# Fitting a helical minibinder to an Imm33-like domain

The starting design is a 79-residue minibinder whose three helices sit against its target, an Imm33-like domain-containing protein from Paraburkholderia.

Target sequence: MKNKSDTLEDLQKETCRKYDLSAIAPEGTVAVALDTIGKFPIYGERVALKDGEEVSWFFHCKSFFSKVDSYKSVQTEQLKDILPAASKFLGLPHGSGFVLDAEGNEQVWAIQNGAMGVRVQSHI

Starting design: NEELTEEEIEIMEEMMEEFEEEMIEIMDDEELSKEEKKEIIYSYLNFFARLYNSSPSSEARRFIQRMISMAVAFLWLLQ

Predicted complex (target, then binder):
């Protein structure tokens, strides 16, 4: 019998709990630098939404940063197909982000009340 | 205001490239211990967090978060 953490939503909540963060459901659309997919590390940043913005999540791979015009809109439900390793992080609150390497090591950062917290977890 | 001009975006992307170069120089500095490199990176991270909270626009905050993401990636290389 499957336990209660088998769904993607459950994995997102579990990931947030691991880093002592409150889970916030992702929007229906995310931004992805599609030309970088298949490379590592995977980077994700979740920006606060303002003034009619619909996209908070920005994902790219390999390079430390990606230029603004390289991002394409992607339905959030499609992320599990194009960047599955990132899907568990979708619940991270606005003002946070992550780095994930090919070996499964991850770092999560969050800005809370003007303070930076960084957490590291190795999976080797 | 909440949006950046094309010129402002270009300037901020240049700043990202310059920051990357500075981080590489810090990582390659043989006179700095691993712990000292981590302390420098954490100093940048704390500065960026304060700058994020005082930033007037969402585009500027997005860019600050990208600076943070880069700094965290360098911190990871020190593991």
């Amino acid at each position: 019998m499957k336990n209660k953490s088998d769904t993607l939503e459950d994995l997102q909540k579990e990931t947030c709990r691991k880093y002592d963060l409150s889970a916030i459901a992702p929007e229906g659309t995310v931004a992805v630098a599609l030309d970088t997919i298949g490379k590592f590390p995977i980077y994700g940043e979740r920006v606060a939404l303002k003034d009619g913005e619909e996209v908070s999540w920005f994902f790219h791979c390999k390079s430390f940063f990606s230029k603004v015009d390289s991002y394409k809109s992607v339905q959030t439900e499609q992320l599990k197909d194009i960047l599955p390793a990132a899907s568990k992080f979708l619940g991270l609150p606005h003002g946070s982000g992550f780095v994930l390497d090919a070996e499964g090591n991850e770092q999560v950062w969050a800005i809370q009340n003007g303070a930076m917290g960084v957490r590291v977890q190795s999976h080797i | 205001n909440e949006e950046l001009t094309e010129e402002e975006i270009e300037i901020m992307e240049e700043m990202m490239e310059e920051f990357e170069e500075e981080m590489i120089e810090i990582m390659d500095d043989e006179e700095l211990s691993k712990e000292e490199k981590k302390e420098i990176i954490y100093s940048y991270l704390n500065f960026f967090a304060r700058l994020y909270n005082s930033s007037p626009s969402s585009e500027a905050r997005r860019f600050i978060q990208r600076m943070i993401s880069m700094a965290v990636a360098f911190l990871w290389l020190l593991q």

Helix 3 lies across the target's strands, touching target E45, V47, F58, Q107 and W109. Helix 1 meets the target loop carrying F64, F65 and K67, while helix 2 reaches target I111 and M116.

Every structure and outcome here is computed, with nothing measured in a lab. Each trial makes substitutions in the best design so far, called the parent, and only a predicted improvement is carried forward.

## M16→F + R62→I

Is the M16→F + R62→I variant predicted to bind the target worse? No, about equally. Binder position 16 loses target F65. On helix 3, isoleucine keeps the arginine's contact with target V47 and trades target F58 for A48 and K50. Binder F74 picks up target F65, so gains may offset losses.

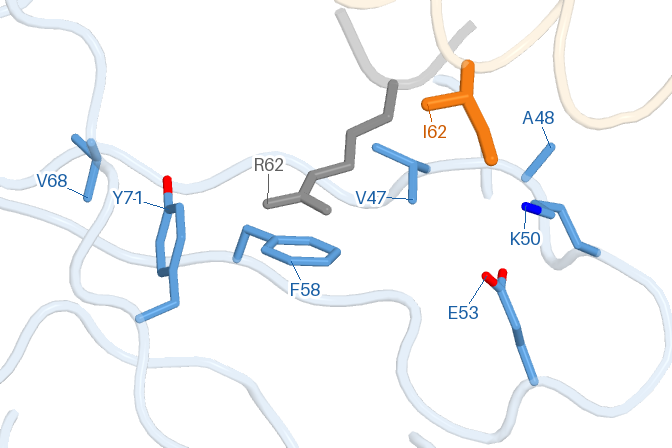
R62→I near target V47, A48, K50 and F58, with the old side chain gray, the new one orange and target residues blue. Each close-up shows one of several predicted models, with close polar atoms joined by dashes; a bond that most other predictions lack is treated as absent in the text.

## E2→Q

Does E2→Q tend to improve or spoil predicted binding? It seems to do neither. This position lies in a loop at the binder's N-terminus, where neither side chain makes lasting contact with the target.

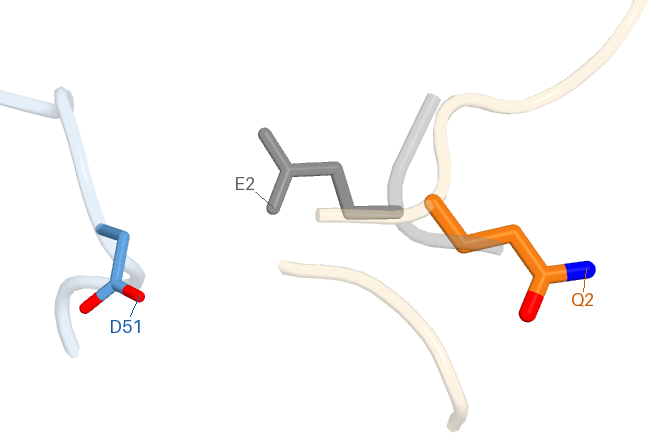
E2→Q, shown with target D51.

## I9→W + S58→V

Is the I9→W + S58→V variant modelled as a poorer binder than the parent? No, an equivalent one. On helix 1, I9 only grazes target V68, while tryptophan rests on target K67. On helix 3, valine gives up serine's hydrogen bond to target E53 and lies against target E53 and F58, apparently an even exchange overall.

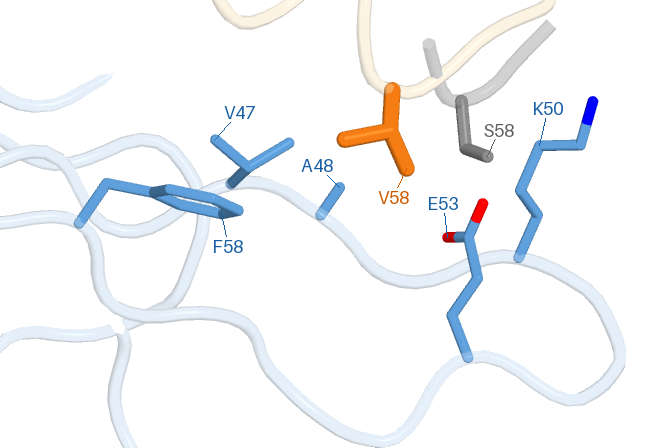
S58→V beside target K50, E53 and F58.

## I9→M + E17→T

What happens to predicted affinity when I9→M + E17→T is introduced? It holds steady. Neither new helix 1 side chain settles against the target, and binder E17's salt bridge to target K67 and contact with target F65 disappear. That salt bridge seems dispensable, although new contacts from binder Y52 may compensate.

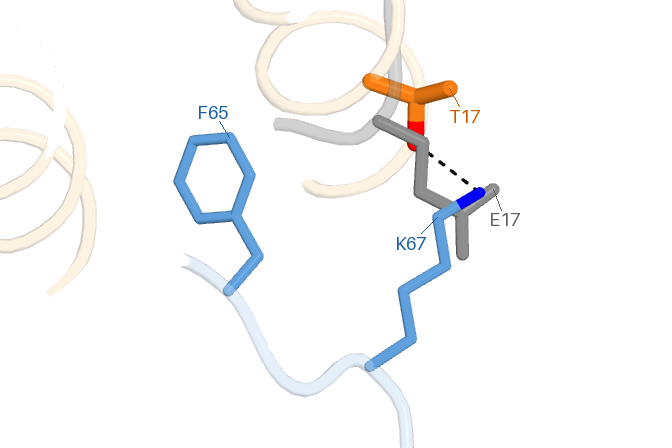
E17→T with target F65 and K67.

## S58→R + R62→H

Is S58→R + R62→H a predicted upgrade? Yes, a large one, and this variant becomes the parent. Binder S58 touches target K50 and hydrogen-bonds to target E53. The longer arginine stretches along target V47, E53 and F58 and bonds to the backbone of target V55.

One turn along helix 3, histidine keeps R62's contacts with target V47 and F58, adding target Y71 and a hydrogen bond to target E45. Both new side chains combine a flat face with hydrogen-bond donors, which plausibly suits this aromatic and acidic patch. Since they arrive together, neither can take the credit alone.

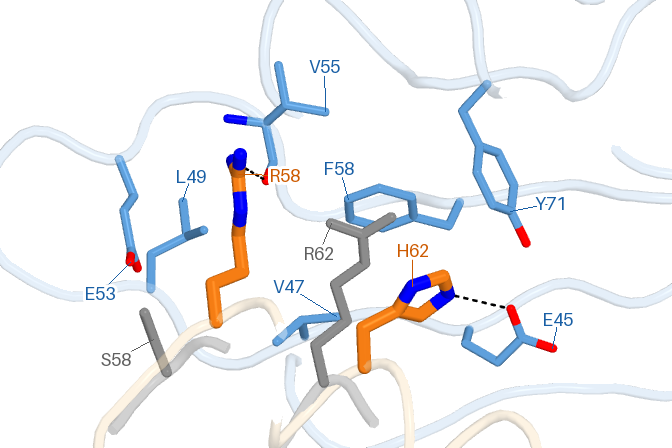
S58→R + R62→H among target E45, V47, E53, V55, F58 and Y71.

## W76→F

Which better describes the W76→F variant in the model, a stronger binder than the parent or a weaker one? A weaker one. Near the end of helix 3, both rings touch target N105 and Q107, but phenylalanine exchanges target V120 for D101. The smaller ring may bury less nonpolar surface. Binder R66 also loses its hydrogen bond to target Y71.

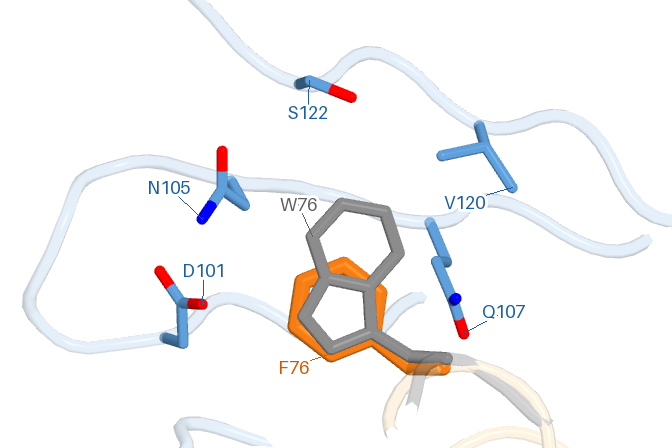
W76→F near target D101, N105, Q107 and V120.

## M70→I

Is the M70→I variant expected to bind worse? No, better, so it becomes the parent. This helix 3 methionine touches target F65, whereas isoleucine has no persistent target contact.

The benefit appears indirect. Binder E20 gains a salt bridge to target K62 and a hydrogen bond to the backbone of target F65, and binder E21 now meets that same phenylalanine. The shorter side chain may let the target loop settle against helix 1.

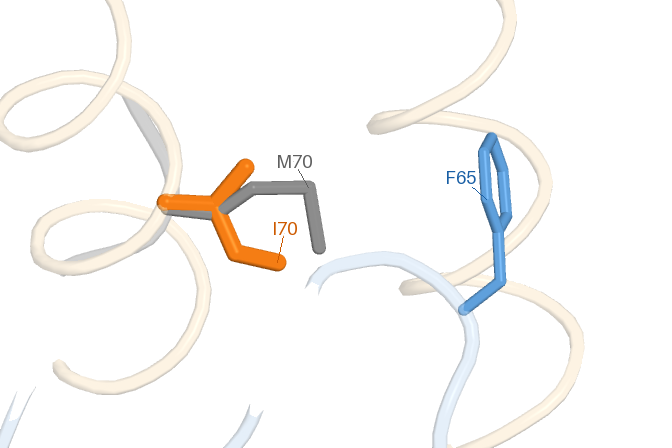
M70→I with target F65.

## E8→Q + Q65→A + W76→F

Does E8→Q + Q65→A + W76→F tend to improve or spoil computed binding? It tends to improve it, and all three substitutions enter the parent. Binder position 8 stays out of the interface. In the middle of helix 3, alanine gives up glutamine's hydrogen bonds to the backbone of target R46 and S96 but still fits against target E45 and W109. Binder F76 retains target N105, Q107 and V120, losing tryptophan's hydrogen bond to target D101.

A small residue at binder position 65 may seat the helix more comfortably, but no variant isolates it. W76→F alone is unfavorable in an earlier parent, so it may simply be a passenger.

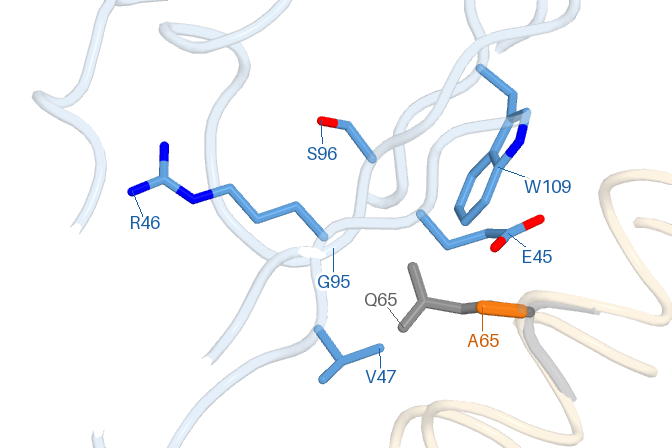
Q65→A beside target E45, R46, S96 and W109.

## S43→E + R50→K + R66→Q

Is the S43→E + R50→K + R66→Q variant predicted to be a poorer binder than the parent? Yes, a poorer one. Positions 43 and 50, on helix 2, engage the target neither before nor after. Binder R66 lies against target E45, H60 and V68 and hydrogen-bonds to target H60 and Y71. Glutamine keeps the Y71 bond but otherwise turns to target F65 and S66, while binder E20 loses its polar links to the loop. Losing arginine's reach and charge is a likely, though unproven, cause.

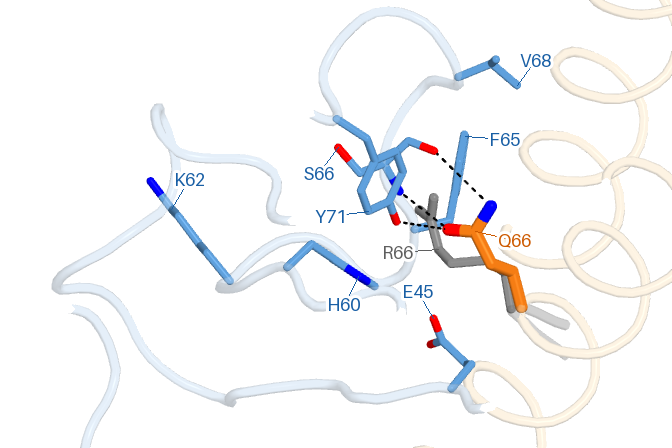
R66→Q among target E45, H60, F65, S66 and Y71.

## Y52→S + I68→F

What happens to modelled affinity with Y52→S + I68→F? It falls. From helix 2, Y52 covers target V47, G95 and I111 and bonds to the backbone of target A48, none of which serine maintains. On helix 3, phenylalanine keeps I68's contact with target W109 but swaps target M116 for I111 and V118, while binder V72 and L75 lose target V118. The missing tyrosine, crowding by the new ring, or both could be responsible.

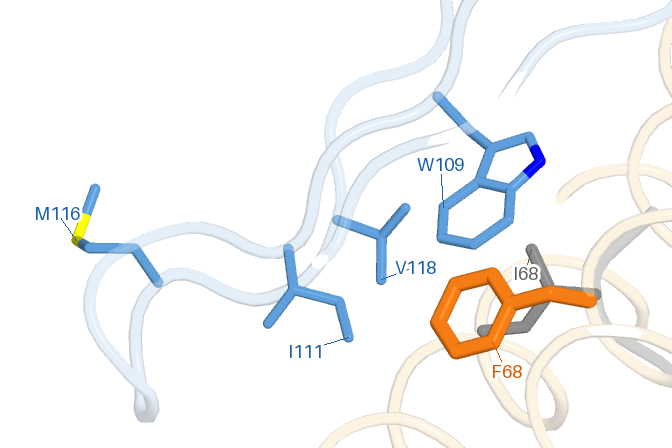
I68→F near target W109, I111, M116 and V118.

## E17→L + E21→F

Is E17→L + E21→F an upgrade in predicted binding? No, more of a sidegrade. Both helix 1 glutamates already touch target F65, as do their replacements, with leucine also meeting target K67. Extra hydrophobic character seems to buy nothing here.

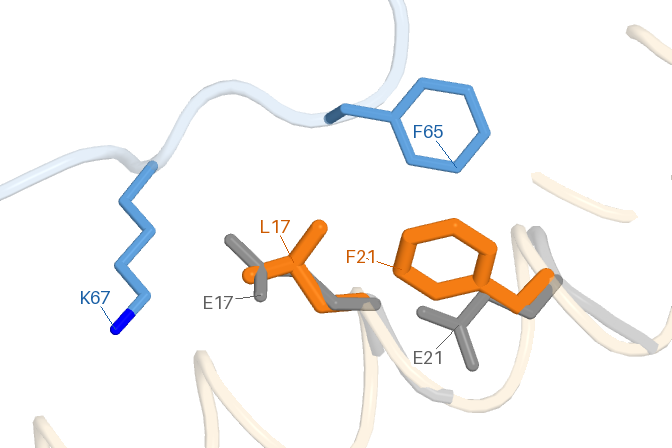
E17→L + E21→F beside target F65 and K67.

## E13→Y

Is the E13→Y variant expected to be a stronger binder than the parent, or a weaker one? A weaker one. On helix 1, tyrosine keeps glutamate's contact with target V68 and adds target D69, including a backbone hydrogen bond. However, binder E20 loses its salt bridge to target K62 and its hydrogen bond to target F65. The local gain may come at the expense of the loop's overall fit.

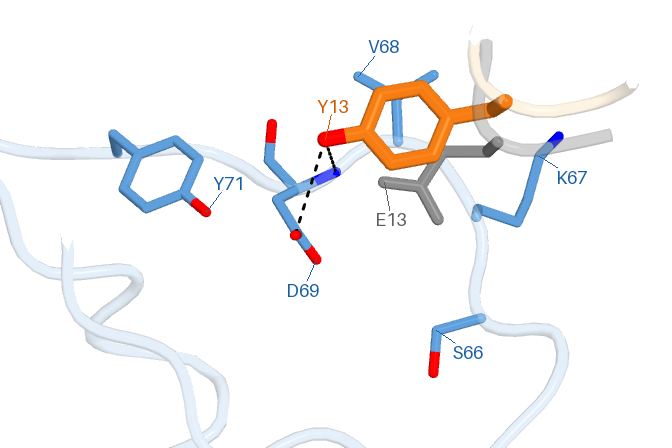
E13→Y near target K67, V68 and D69.

## V72→A

Is the V72→A variant predicted to bind worse? Yes, far worse. This helix 3 valine nestles among target Q107, W109 and V118, whereas alanine offers only a hydrogen bond from its own backbone to target Q107. Removing two methyl groups probably leaves a gap in the central packing. Binder E20 and E21 also lose loop contacts, suggesting a wider shift.

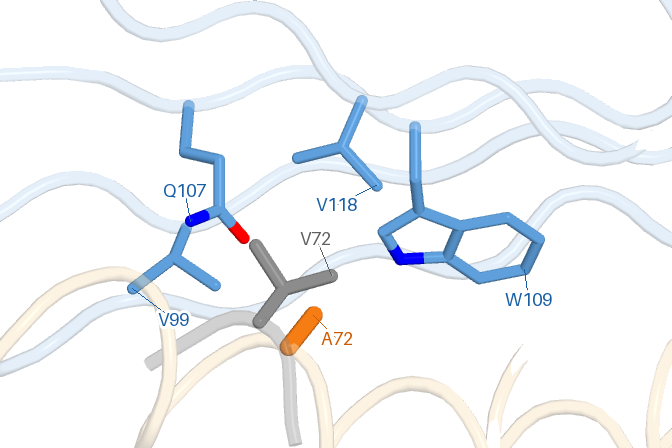
V72→A among target V99, Q107, W109 and V118.

## E20→Q + V72→A

Does E20→Q + V72→A tend to improve or spoil predicted binding? It tends to spoil it. Alanine again forfeits valine's packing. Neutral glutamine at binder position 20 keeps target F64 but loses target F65 and the salt bridge to target K62. Since V72→A alone causes a large predicted drop, this pair does not show that E20→Q is itself harmful.

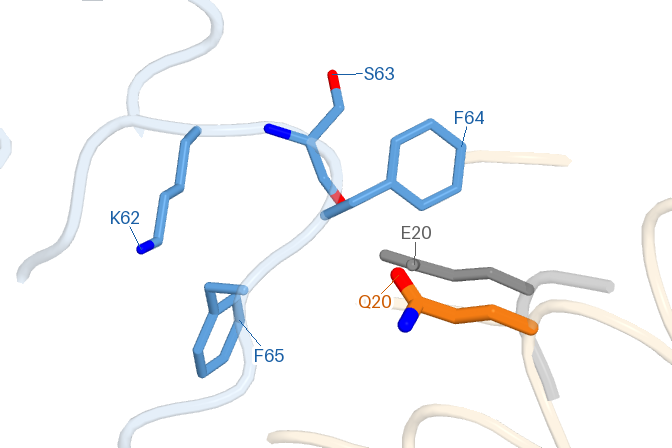
E20→Q beside target K62, F64 and F65.

## E13→L + E17→Y + R61→T

Is the E13→L + E17→Y + R61→T variant computed to be a poorer binder than the parent? Yes, a poorer one. On helix 1, position 13 moves from target V68 to S66, and position 17 lets go of target F65. On helix 3, R61 touches target V47 and A48, bonds to the latter's backbone and forms a salt bridge with target E53. Threonine retains only target V47. That loss may outweigh any relief of repulsion from nearby target K50, although the helix 1 substitutions could also contribute.

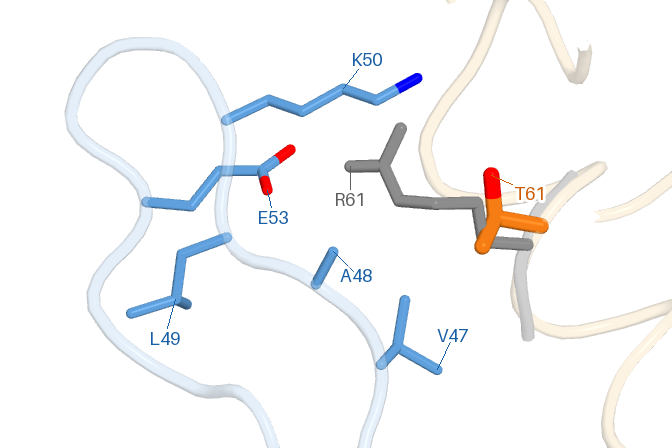
R61→T near target V47, A48, K50 and E53.

## D28→E

What happens to expected affinity when D28→E is introduced? It holds steady. This helix 1 position keeps its charge, and neither side chain engages the target.

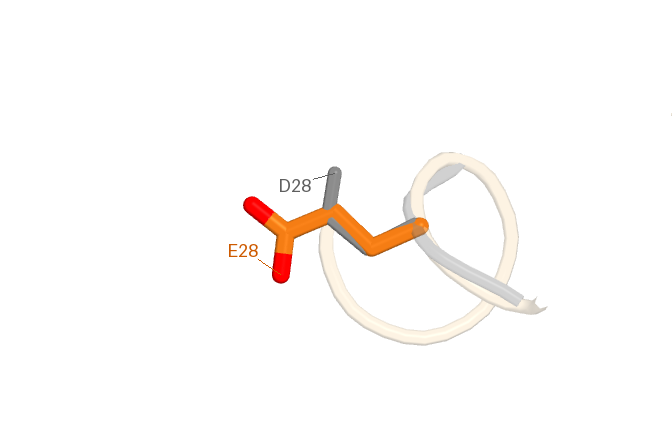
D28→E, with no target residue near enough to be drawn.

## A73→E

Is A73→E a predicted upgrade? No, a downgrade. On helix 3, alanine sits against target F64, while glutamate instead touches target Y43 and V99 and hydrogen-bonds to the tyrosine. Binder E20 and E21 lose loop contacts. One hydrogen bond probably cannot repay placing a larger, charged group in such nonpolar surroundings.

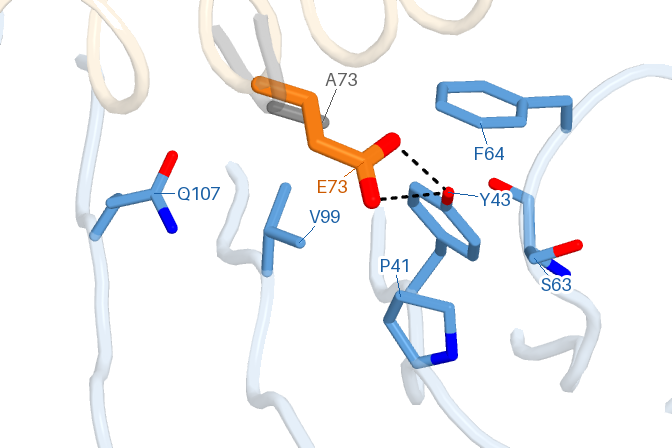
A73→E among target Y43, F64 and V99.

## What this target wants from a binder

The best design carries E8→Q + S58→R + R62→H + Q65→A + M70→I + W76→F. It is predicted to bind far better than the start, with a confidently modelled interface.

Final design: NEELTEEQIEIMEEMMEEFEEEMIEIMDDEELSKEEKKEIIYSYLNFFARLYNSSPSREARHFIARMISIAVAFLFLLQ

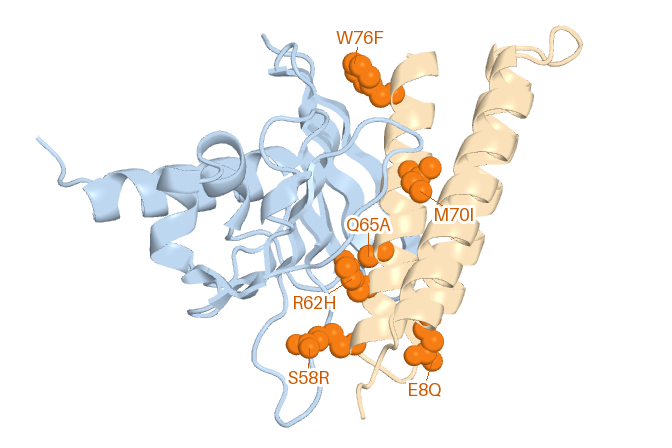
The whole final complex, with the target pale blue, the binder pale orange and side chains that differ from the start as orange spheres.

The predictions favor an interface carried by helix 3. Near its start, they favor binder R58 and H62 together, flanked by R61 and R66, offering reach and hydrogen bonds around target E45, E53, F58 and Y71. Farther along, they favor closely fitted nonpolar side chains, most clearly binder V72 against target W109 and V118, and a small alanine at binder position 73. Binder A65, I68 and the aromatic Y52 on helix 2 are supported only by combined substitutions. Binder position 76 is aromatic throughout, with tryptophan preferred in the one isolated comparison.

At the target loop, the predictions favor isoleucine at binder position 70, with binder E20 reaching target K62 and F65. Several weaker predicted binders lose one or both of those links, though cause is not established. The changes to avoid are shrinking binder V72, placing glutamate at binder position 73 or tyrosine at 13, and probably shortening binder Y52, R61 or R66.